Reshaping a nanobody against a DUF370 protein

The target, a DUF370 domain-containing protein from Bacillota: MYVHLGETTVVRAENILGIFDLDNTSVSKHTRDFLGRAEKAGQVTNVSYELPRSFIVCVEQGKTRVYISQISTATLKLRAAKALQ

The starting binder, a nanobody of 124 residues: EVQLVESGGGLVQPGGSLRLSCAASRFTVRSFFMYWVRQAPGKGLEWVSEITPYDGETKYPDSVKGRFTISRDNAKNTLYLQMNSLRPEDTAVYYCAALGFVDSGGEDELSAYRGQGTLVTVSS

In silico complex, binder last:
């Protein structure tokens, strides 16, 4: 079943490894460097141009991808739980 | 190959404590985002703790804050979850998970790993 991450982006619920907060007032240097390295590796999808609130880690056909979304982790976790019913 | 091996699960009474361990191989826990996630019967995965690379900042959802503590021993390359004041709703399979970069054919590759899980049952 699919989970909507915002805009036109959907992922399969069973492919979600985790849904994690981005706190843009206290995002650590290591988190920023981590996401920058993932982007250089071509493994990041920015879901929107709005202020990011979450990143979602998926494993798709053995490949890891990070989605950066404007939607809160609380909302996405609820959507993911409903999709697995 | 990367391995995450959880241990320490079992049956415990409400109000009890357990310490879970996750032994990691082929990567350094210090340099990865490390997580504990759980899956209760008939429920989806729920994040219950996170420790960040290097500076080791920890985060918890309200459901476990003050009761659960994530930590790591970089010398043993091992992640821990101390669970106190356990409740029946904490019953779940607990997984160690890791997110970080590995060298894949000479290139940086973001990879994610999850262990096989260890069952925690909280029941009288």
């Amino acid at each position: 079943m699919y989970v909507h991450l915002g805009e036109t982006t959907v992922v399969r619920a069973e492919n979600i490894l985790g849904i994690f907060d981005l706190d843009n007032t206290s995002v650590s240097k290591h988190t920023r460097d981590f996401l920058g390295r993932a982007e250089k590796a071509g493994q990041v999808t920015n879901v929107s141009y709005e202020l990011p609130r979450s990143f979602i880690v998926c494993v798709e056909q053995g490949k890891t991808r990070v989605y950066i979304s404007q939607i809160s982790t609380a909302t996405l976790k609820l959507r993911a739980a409903k999709a697995l019913q | 190959e990367v391995q995450l091996v959880e241990s320490g699960g079992g049956l415990v009474q409400p109000g009890g404590s357990l310490r879970l361990s996750c032994a990691a191989s082929r990567f350094t826990v210090r340099s990865f985002f490390m997580y504990w996630v759980r899956q209760a019967p008939g429920k989806g995965l729920e994040w219950v703790s996170e420790i960040t690379p290097y500076d080791g900042e920890t985060k918890y959802p309200d459901s476990v804050k003050g009761r659960f503590t994530i930590s790591r021993d970089n010398a043993k390359n091992t992640l821990y979850l101390q669970m106190n004041s356990l409740r029946p709703e904490d019953t779940a399979v607990y997984y160690c998970a890791a997110l970080g970069f590995v060298d894949s054919g000479g290139e940086d590759e973001l990879s994610a790993y999850r262990g096989q899980g260890t069952l925690v049952t909280v029941s009288s």

The site centres on a hydrophobic patch, where the target's strand residues L17, F20 and V57 join the helical F34. Polar target residues, including H30, T31, R37, Q43 and T64, offer further packing surfaces, hydrogen bonds and charge. The nanobody meets this site with all three binding loops, CDR1, CDR2 and CDR3. Numbering runs sequentially along each chain and follows no antibody scheme.

All structures and outcomes here come from comparing computed models, and none is measured. Each round makes replacements in the incumbent, the best design so far, beginning with the starting binder. Replaced residues always belong to the binder, and the residues they touch belong to the target.

Q: In round 1, CDR1's F33 rests on target T31 and F34, Y35 lies against F20, and CDR3's A112 makes a backbone hydrogen bond to T64. Would you expect F33->N/Y35->I/A112->S to loosen the binder's hold?

A: Yes, the predicted hold loosens greatly, leaving no reliable placement for the binder. Removing aromatic rings from the hydrophobic patch is a plausible cause, though the replacements cannot be judged separately.

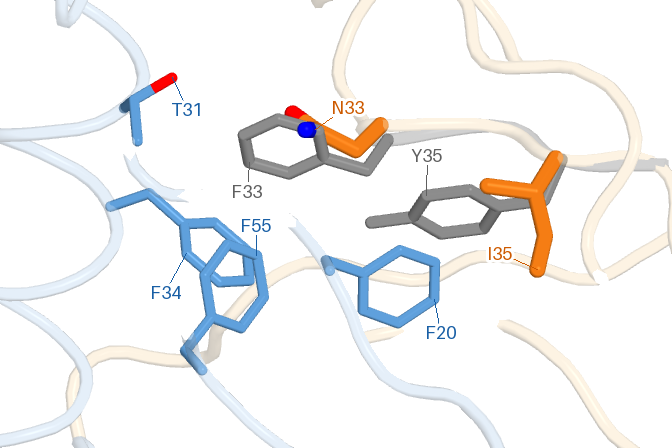
F33->N/Y35->I laid onto the starting pose near target F20, T31, F34 and F55, with old side chains gray, new ones orange and target residues blue. Here and below, any dashes link polar atoms that lie close in one sampled model; only those that persist from model to model count as bonds in the text.

Q: Round 2 turns to CDR3, where G100 grazes target F34, and L110 packs against F34 and T64 while its backbone bonds to Q43. Is G100->R/L110->A expected to keep, gain or lose binding?

A: It is likely to lose a great deal, and the model settles on no clear complex. Alanine may leave a cavity, or arginine may crowd a spot that held only glycine.

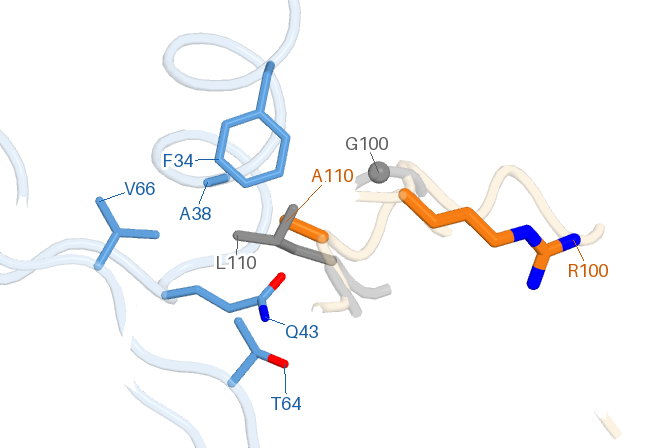
G100->R/L110->A with target F34, A38, Q43, T64 and V66.

Q: CDR2's Y54 leans on target H30, L99 on F34 and V57, and L110 on F34 and T64. In round 3, does Y54->F/L99->N/L110->F tighten or loosen the modelled complex?

A: It loosens it sharply. With no trustworthy structure, we can only suspect that asparagine is too small and polar for the patch, or that phenylalanine fits poorly at 110.

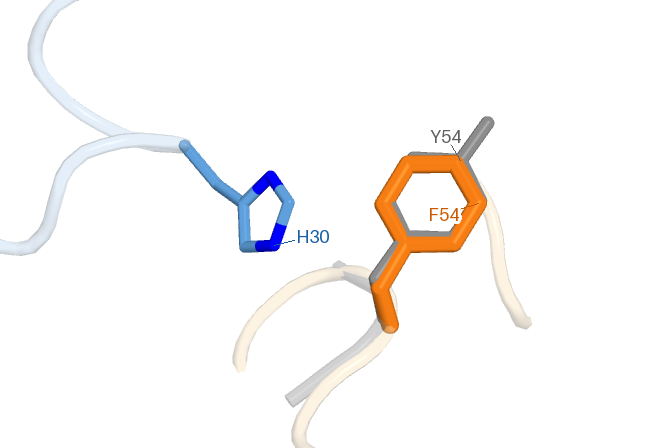
Y54->F laid onto the starting pose beside target H30.

Q: For round 4, Y35 touches target F20, Y54 touches H30, and CDR3's F101 covers F34, R37 and A38. So if I introduce Y35->E/Y54->F/F101->L, does predicted binding go down?

A: Yes, it drops, and the starting design remains the incumbent. The new side chains keep the same partners and some packing appears elsewhere, but binder A112 loses its bond to target T64. Placing a charged glutamate against the F20 ring may also be costly.

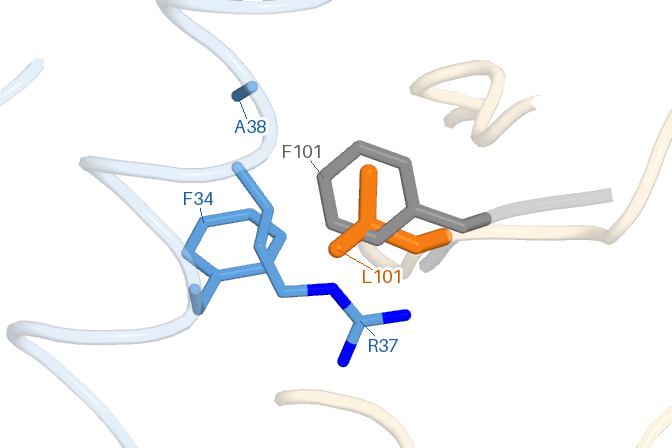
F101->L against target F34, R37 and A38.

Q: Round 5 revisits F33, on target T31 and F34, and Y35, on F20. Would you expect F33->W/Y35->L to help the binder engage?

A: Yes, it should help, and this variant becomes the incumbent. W33 keeps the old partners and also reaches target F20 and F55, while L35 stays on F20. The binder's framework residue W47 gains packing with I16 and L17 and a hydrogen bond to the L17 backbone. Tryptophan's larger ring probably fills the aromatic patch better, though the credit belongs to the pair.

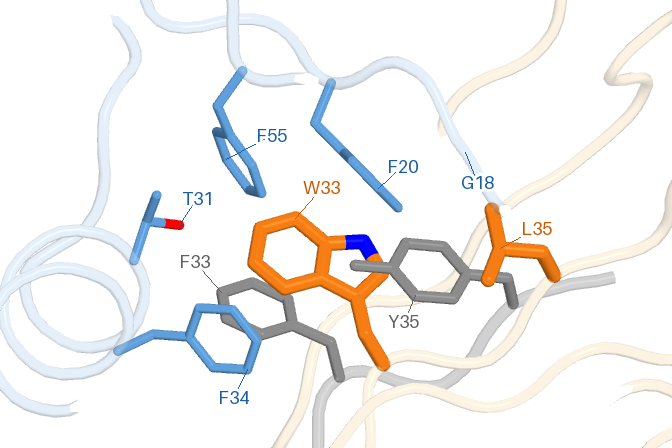
F33->W/Y35->L among target G18, F20, T31, F34 and F55.

Q: Going into round 6, F101 lies along target F34, R37 and A38, and L110 against F34 and T64. Can you tell me whether F101->L/L110->Q damages the interface?

A: Yes, binding likely suffers badly, and no dependable arrangement emerges. Leucine at 101 still allows a defined complex in round 4, so suspicion falls on the polar glutamate in a hydrophobic spot.

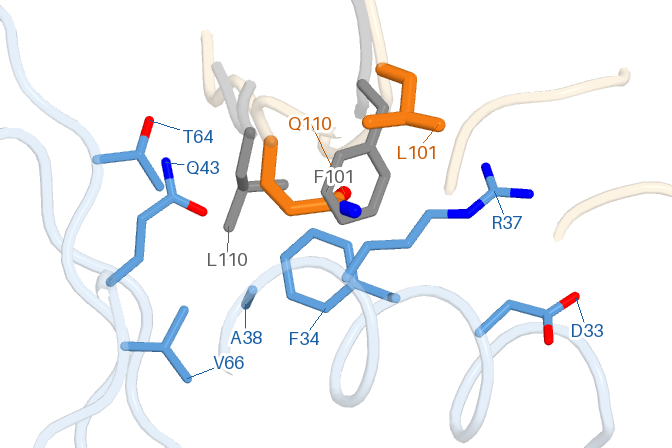
F101->L/L110->Q near target F34, R37, A38, Q43 and T64.

Q: In round 7, D55 sits against target H30, F101 spans F34, R37 and A38, and S111 just brushes T64. Would you expect D55->E/F101->V/S111->T to loosen the hold?

A: Yes, it loosens in the model. E55 adds a hydrogen bond to H30 and T111 stays marginal, but V101 no longer reaches A38, and binder A112 loses its bond to T64. Valine may be too short to cover the helix.

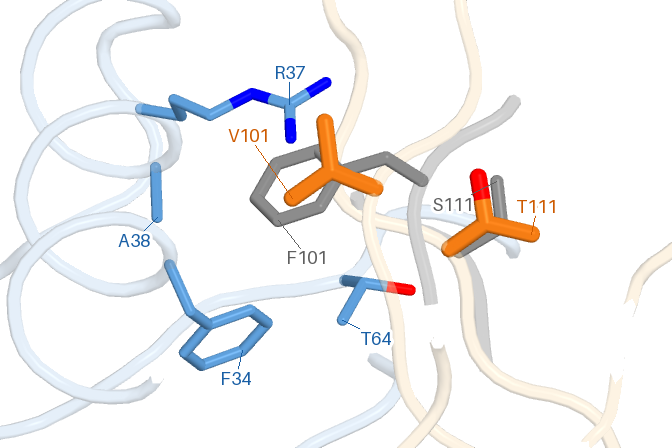
F101->V/S111->T with target F34, R37, A38 and T64.

Q: Round 8 pairs F101, on that same target helix, with A112, which touches L17 and bonds to T64 through its backbone. Is F101->V/A112->N expected to keep, gain or lose binding?

A: It is likely to lose heavily, and the binder's position becomes uncertain. Since valine at 101 accompanies a milder loss in round 7, asparagine may be too bulky or polar for position 112.

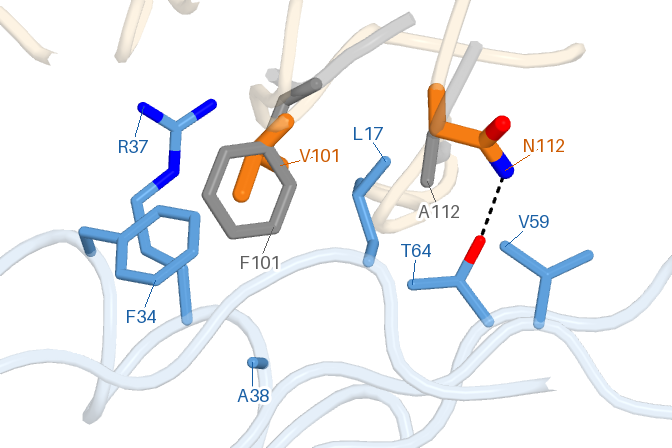
F101->V/A112->N near target L17, F34, R37, V59 and T64.

Q: Y54 contacts target H30, and L110 nestles against F34 and T64 with its backbone bonded to Q43. In round 9, does Y54->F/L110->T tighten or loosen the modelled complex?

A: It loosens the complex. F54 stays on H30. T110 keeps F34, adds a hydrogen bond to Q43 and meets R37 and A38, but leaves T64. The binder's W33, W47 and E50 also lose some packing. Extra polar bonding seems a poor substitute for leucine's shape.

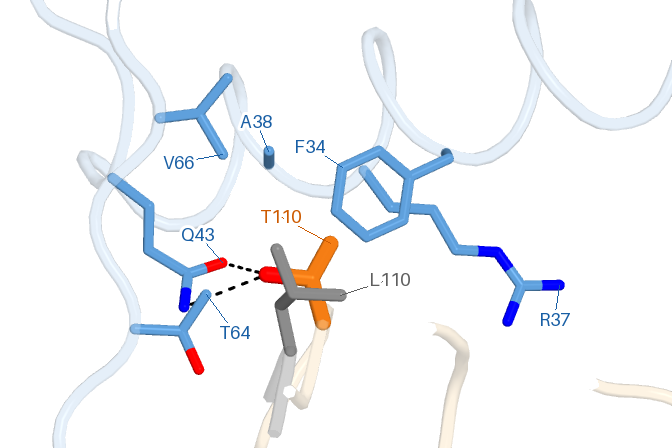
L110->T among target F34, R37, A38, Q43 and T64.

Q: For round 10, W33 covers target F20, T31, F34 and F55, and Y54 rests on H30. So if I introduce W33->Y/Y54->G, does predicted binding go down?

A: Yes, it drops. Y33 hydrogen bonds to T31 and keeps F34 but gives up F20 and F55, while G54 hardly reaches H30. Lost aromatic surface at either position could be responsible.

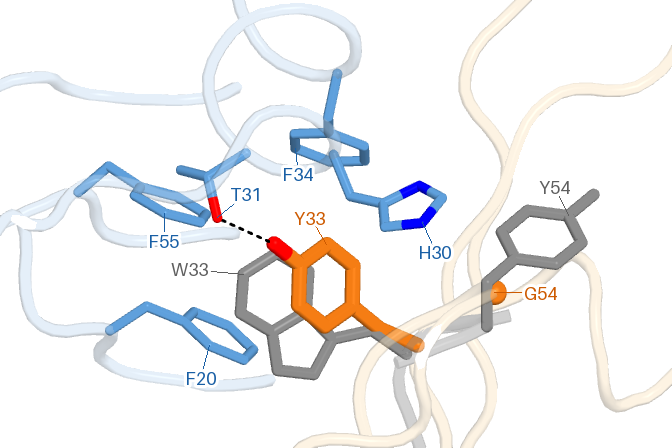
W33->Y/Y54->G with target F20, H30, T31, F34 and F55.

Q: Round 11 takes Y54, on target H30, and E109, which only skims Q43. Would you expect Y54->D/E109->K to help the binder engage?

A: No, it should hinder engagement. D54 finds no lasting partner, K109 merely brushes A41 and Q43, and binder W47 loses its contacts with I16 and L17. The missing ring beside H30 is a plausible contributor.

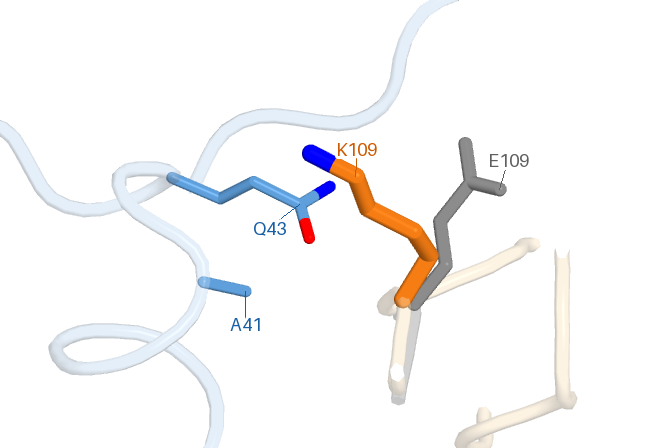
E109->K beside target A41 and Q43.

Q: In round 12, Y54 touches target H30, while K59 and D108 form salt bridges with D21 and R37 respectively. Can you tell me whether Y54->W/K59->T/D108->S damages the interface?

A: Yes, binding likely suffers severely, so the round 5 design stays the incumbent. W54 still meets H30, but T59 has no stable contact and S108 offers R37 only a hydrogen bond. Giving up these charge pairs together probably accounts for much of the loss.

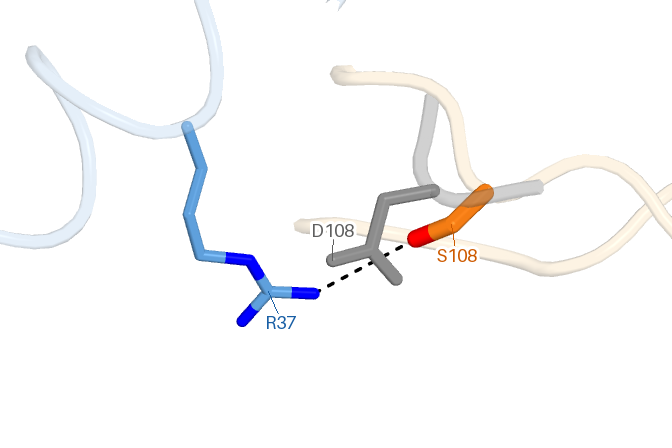
D108->S beside target R37.

Q: Round 13 concerns L99, now surrounded by target L17, F20, F34 and V57, and S111, at the fringe of T64. Would you expect L99->H/S111->V to loosen the hold?

A: No, it tightens the predicted hold, and both replacements carry forward. H99 keeps leucine's partners and V111 remains peripheral. Binder A112 gains packing against T64, although W33 leaves F55 and K59 loses its salt bridge to D21. The contacts do not clearly explain the gain. Histidine's ring may suit its aromatic neighbours, or valine may steady the loop.

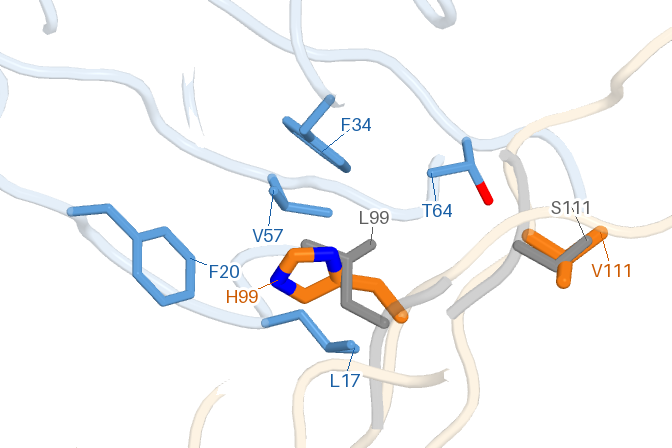
L99->H/S111->V with target L17, F20, F34, V57 and T64.

Q: In round 14, L35 touches target F20, F101 lies over F34, R37 and A38, and Y113 grazes L17. Is L35->Y/F101->M/Y113->F expected to keep, gain or lose binding?

A: It is likely to gain, and it becomes the incumbent. Y35, the starting residue again, spreads across target L17, G18 and F20. M101 keeps the helix contacts, and F113 still scarcely meets L17. Binder D108 adds packing with R37, and L110 with V66. Broader strand coverage and methionine's flexibility may both help, but neither is tested alone.

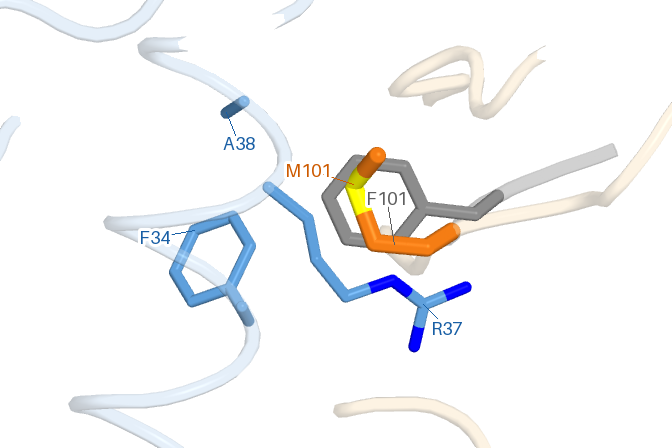
F101->M against target F34, R37 and A38.

Q: CDR2's E50 presses against target F20, and P53 lightly touches H30. In round 15, does E50->D/P53->E tighten or loosen the modelled complex?

A: It loosens it. D50 retains F20, and E53 only skims H30 and F34. Binder W33 trades H30 and F34 for F20 and F55, so the cost may be indirect, perhaps through losing proline's restraint on the loop.

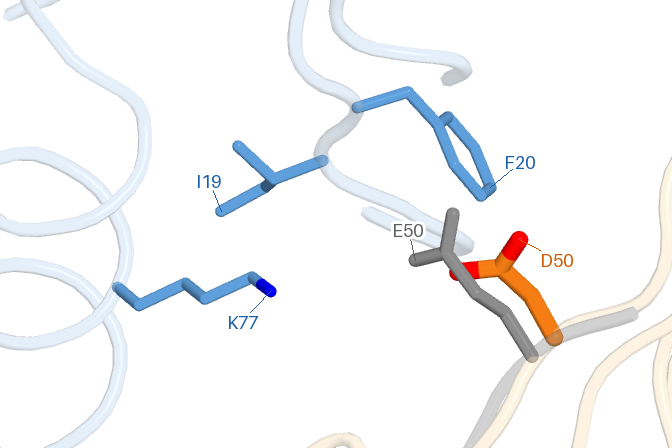
E50->D near target I19, F20 and K77.

Q: For round 16, Y35 covers target L17, G18 and F20, while D55 now hardly touches H30. So if I introduce Y35->R/D55->S, does predicted binding go down?

A: Yes, it drops steeply, with no convincing bound structure. Arginine's charge against a hydrophobic strand is the likelier culprit, echoing the glutamate in round 4.

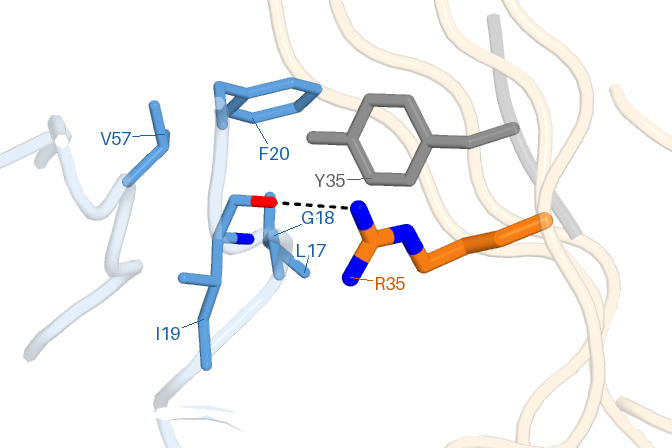
Y35->R with target L17, G18, I19, F20 and V57.

Q: In round 17, H99 sits among target F20, F34 and V57, and L110 among F34, A38, T64 and V66. Would you expect H99->W/L110->Q to help the binder engage?

A: No, it should hinder engagement greatly, and the model cannot place the binder with confidence. Tryptophan may overfill its space, and glutamine at 110 also features in the large loss of round 6.

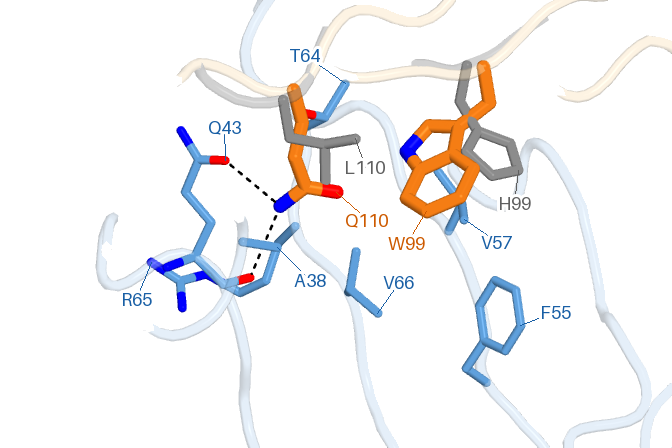
H99->W/L110->Q near target A38, Q43, F55, V57, T64 and V66.

Q: In round 18, P53 makes glancing contact with target H30, as E109 does with Q43. Can you tell me whether P53->N/E109->D damages the interface?

A: Yes, binding likely suffers, and the incumbent stands. D109 gains a hydrogen bond to Q43, while N53 has no consistent partner. These contacts explain little, but as in round 15, proline may matter for the loop's shape.

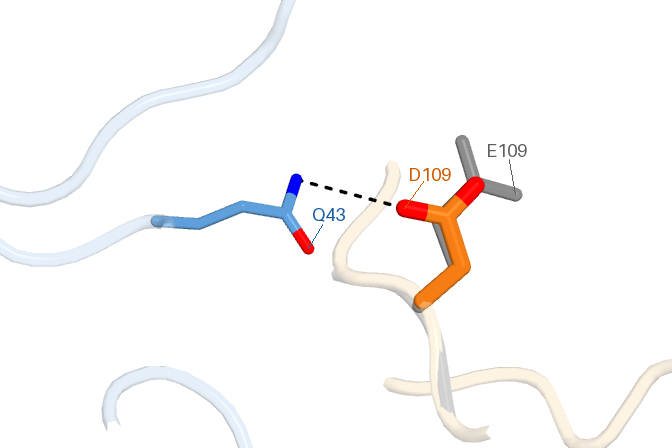
E109->D beside target Q43.

The best design overall comes from round 14 and is predicted to bind far better than the start, from which it differs by F33->W/L99->H/F101->M/S111->V/Y113->F.

Its sequence: EVQLVESGGGLVQPGGSLRLSCAASRFTVRSFWMYWVRQAPGKGLEWVSEITPYDGETKYPDSVKGRFTISRDNAKNTLYLQMNSLRPEDTAVYYCAAHGMVDSGGEDELVAFRGQGTLVTVSS

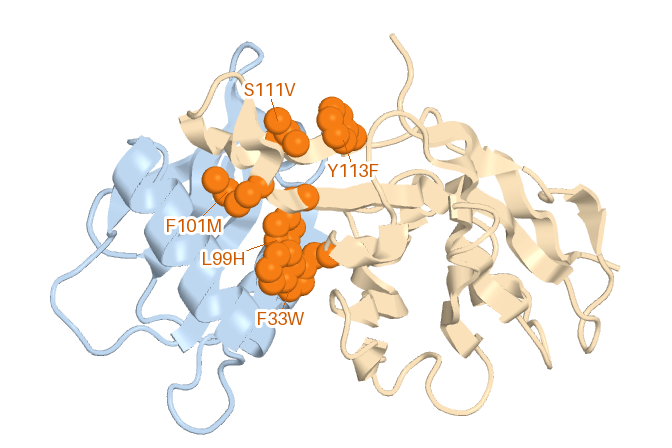
The whole final complex, with the target pale blue, the binder pale orange and side chains that differ from the start as orange spheres.

Because every round combines replacements, what this target wants at any single position is an inference. The predictions favor broad, uncharged coverage of its hydrophobic patch. On the binder, that means tryptophan at 33 against target H30, T31 and F34, tyrosine at 35 across L17, G18 and F20, and a medium-sized residue such as histidine at 99 among F20, F34 and V57. Position 101 does best with a hydrophobic side chain long enough to reach target A38, such as methionine. Leucine suits 110, where every variant tried ranks lower, and a small alanine suits 112.

Around that core, the predictions favor keeping the binder's D108 paired with target R37, and K59 with D21, a salt bridge present again in the final model. They also favor Y54 on target H30, proline at 53, the framework's W47 along target I16 to I19, and the backbone bonds from L110 to Q43 and from A112 to T64. The changes to avoid are charge at 35, smaller side chains at 33 or 54, polar ones at 110, and removing the salt bridges together. In these models, a new hydrogen bond at the rim does not make up for lost packing in the centre.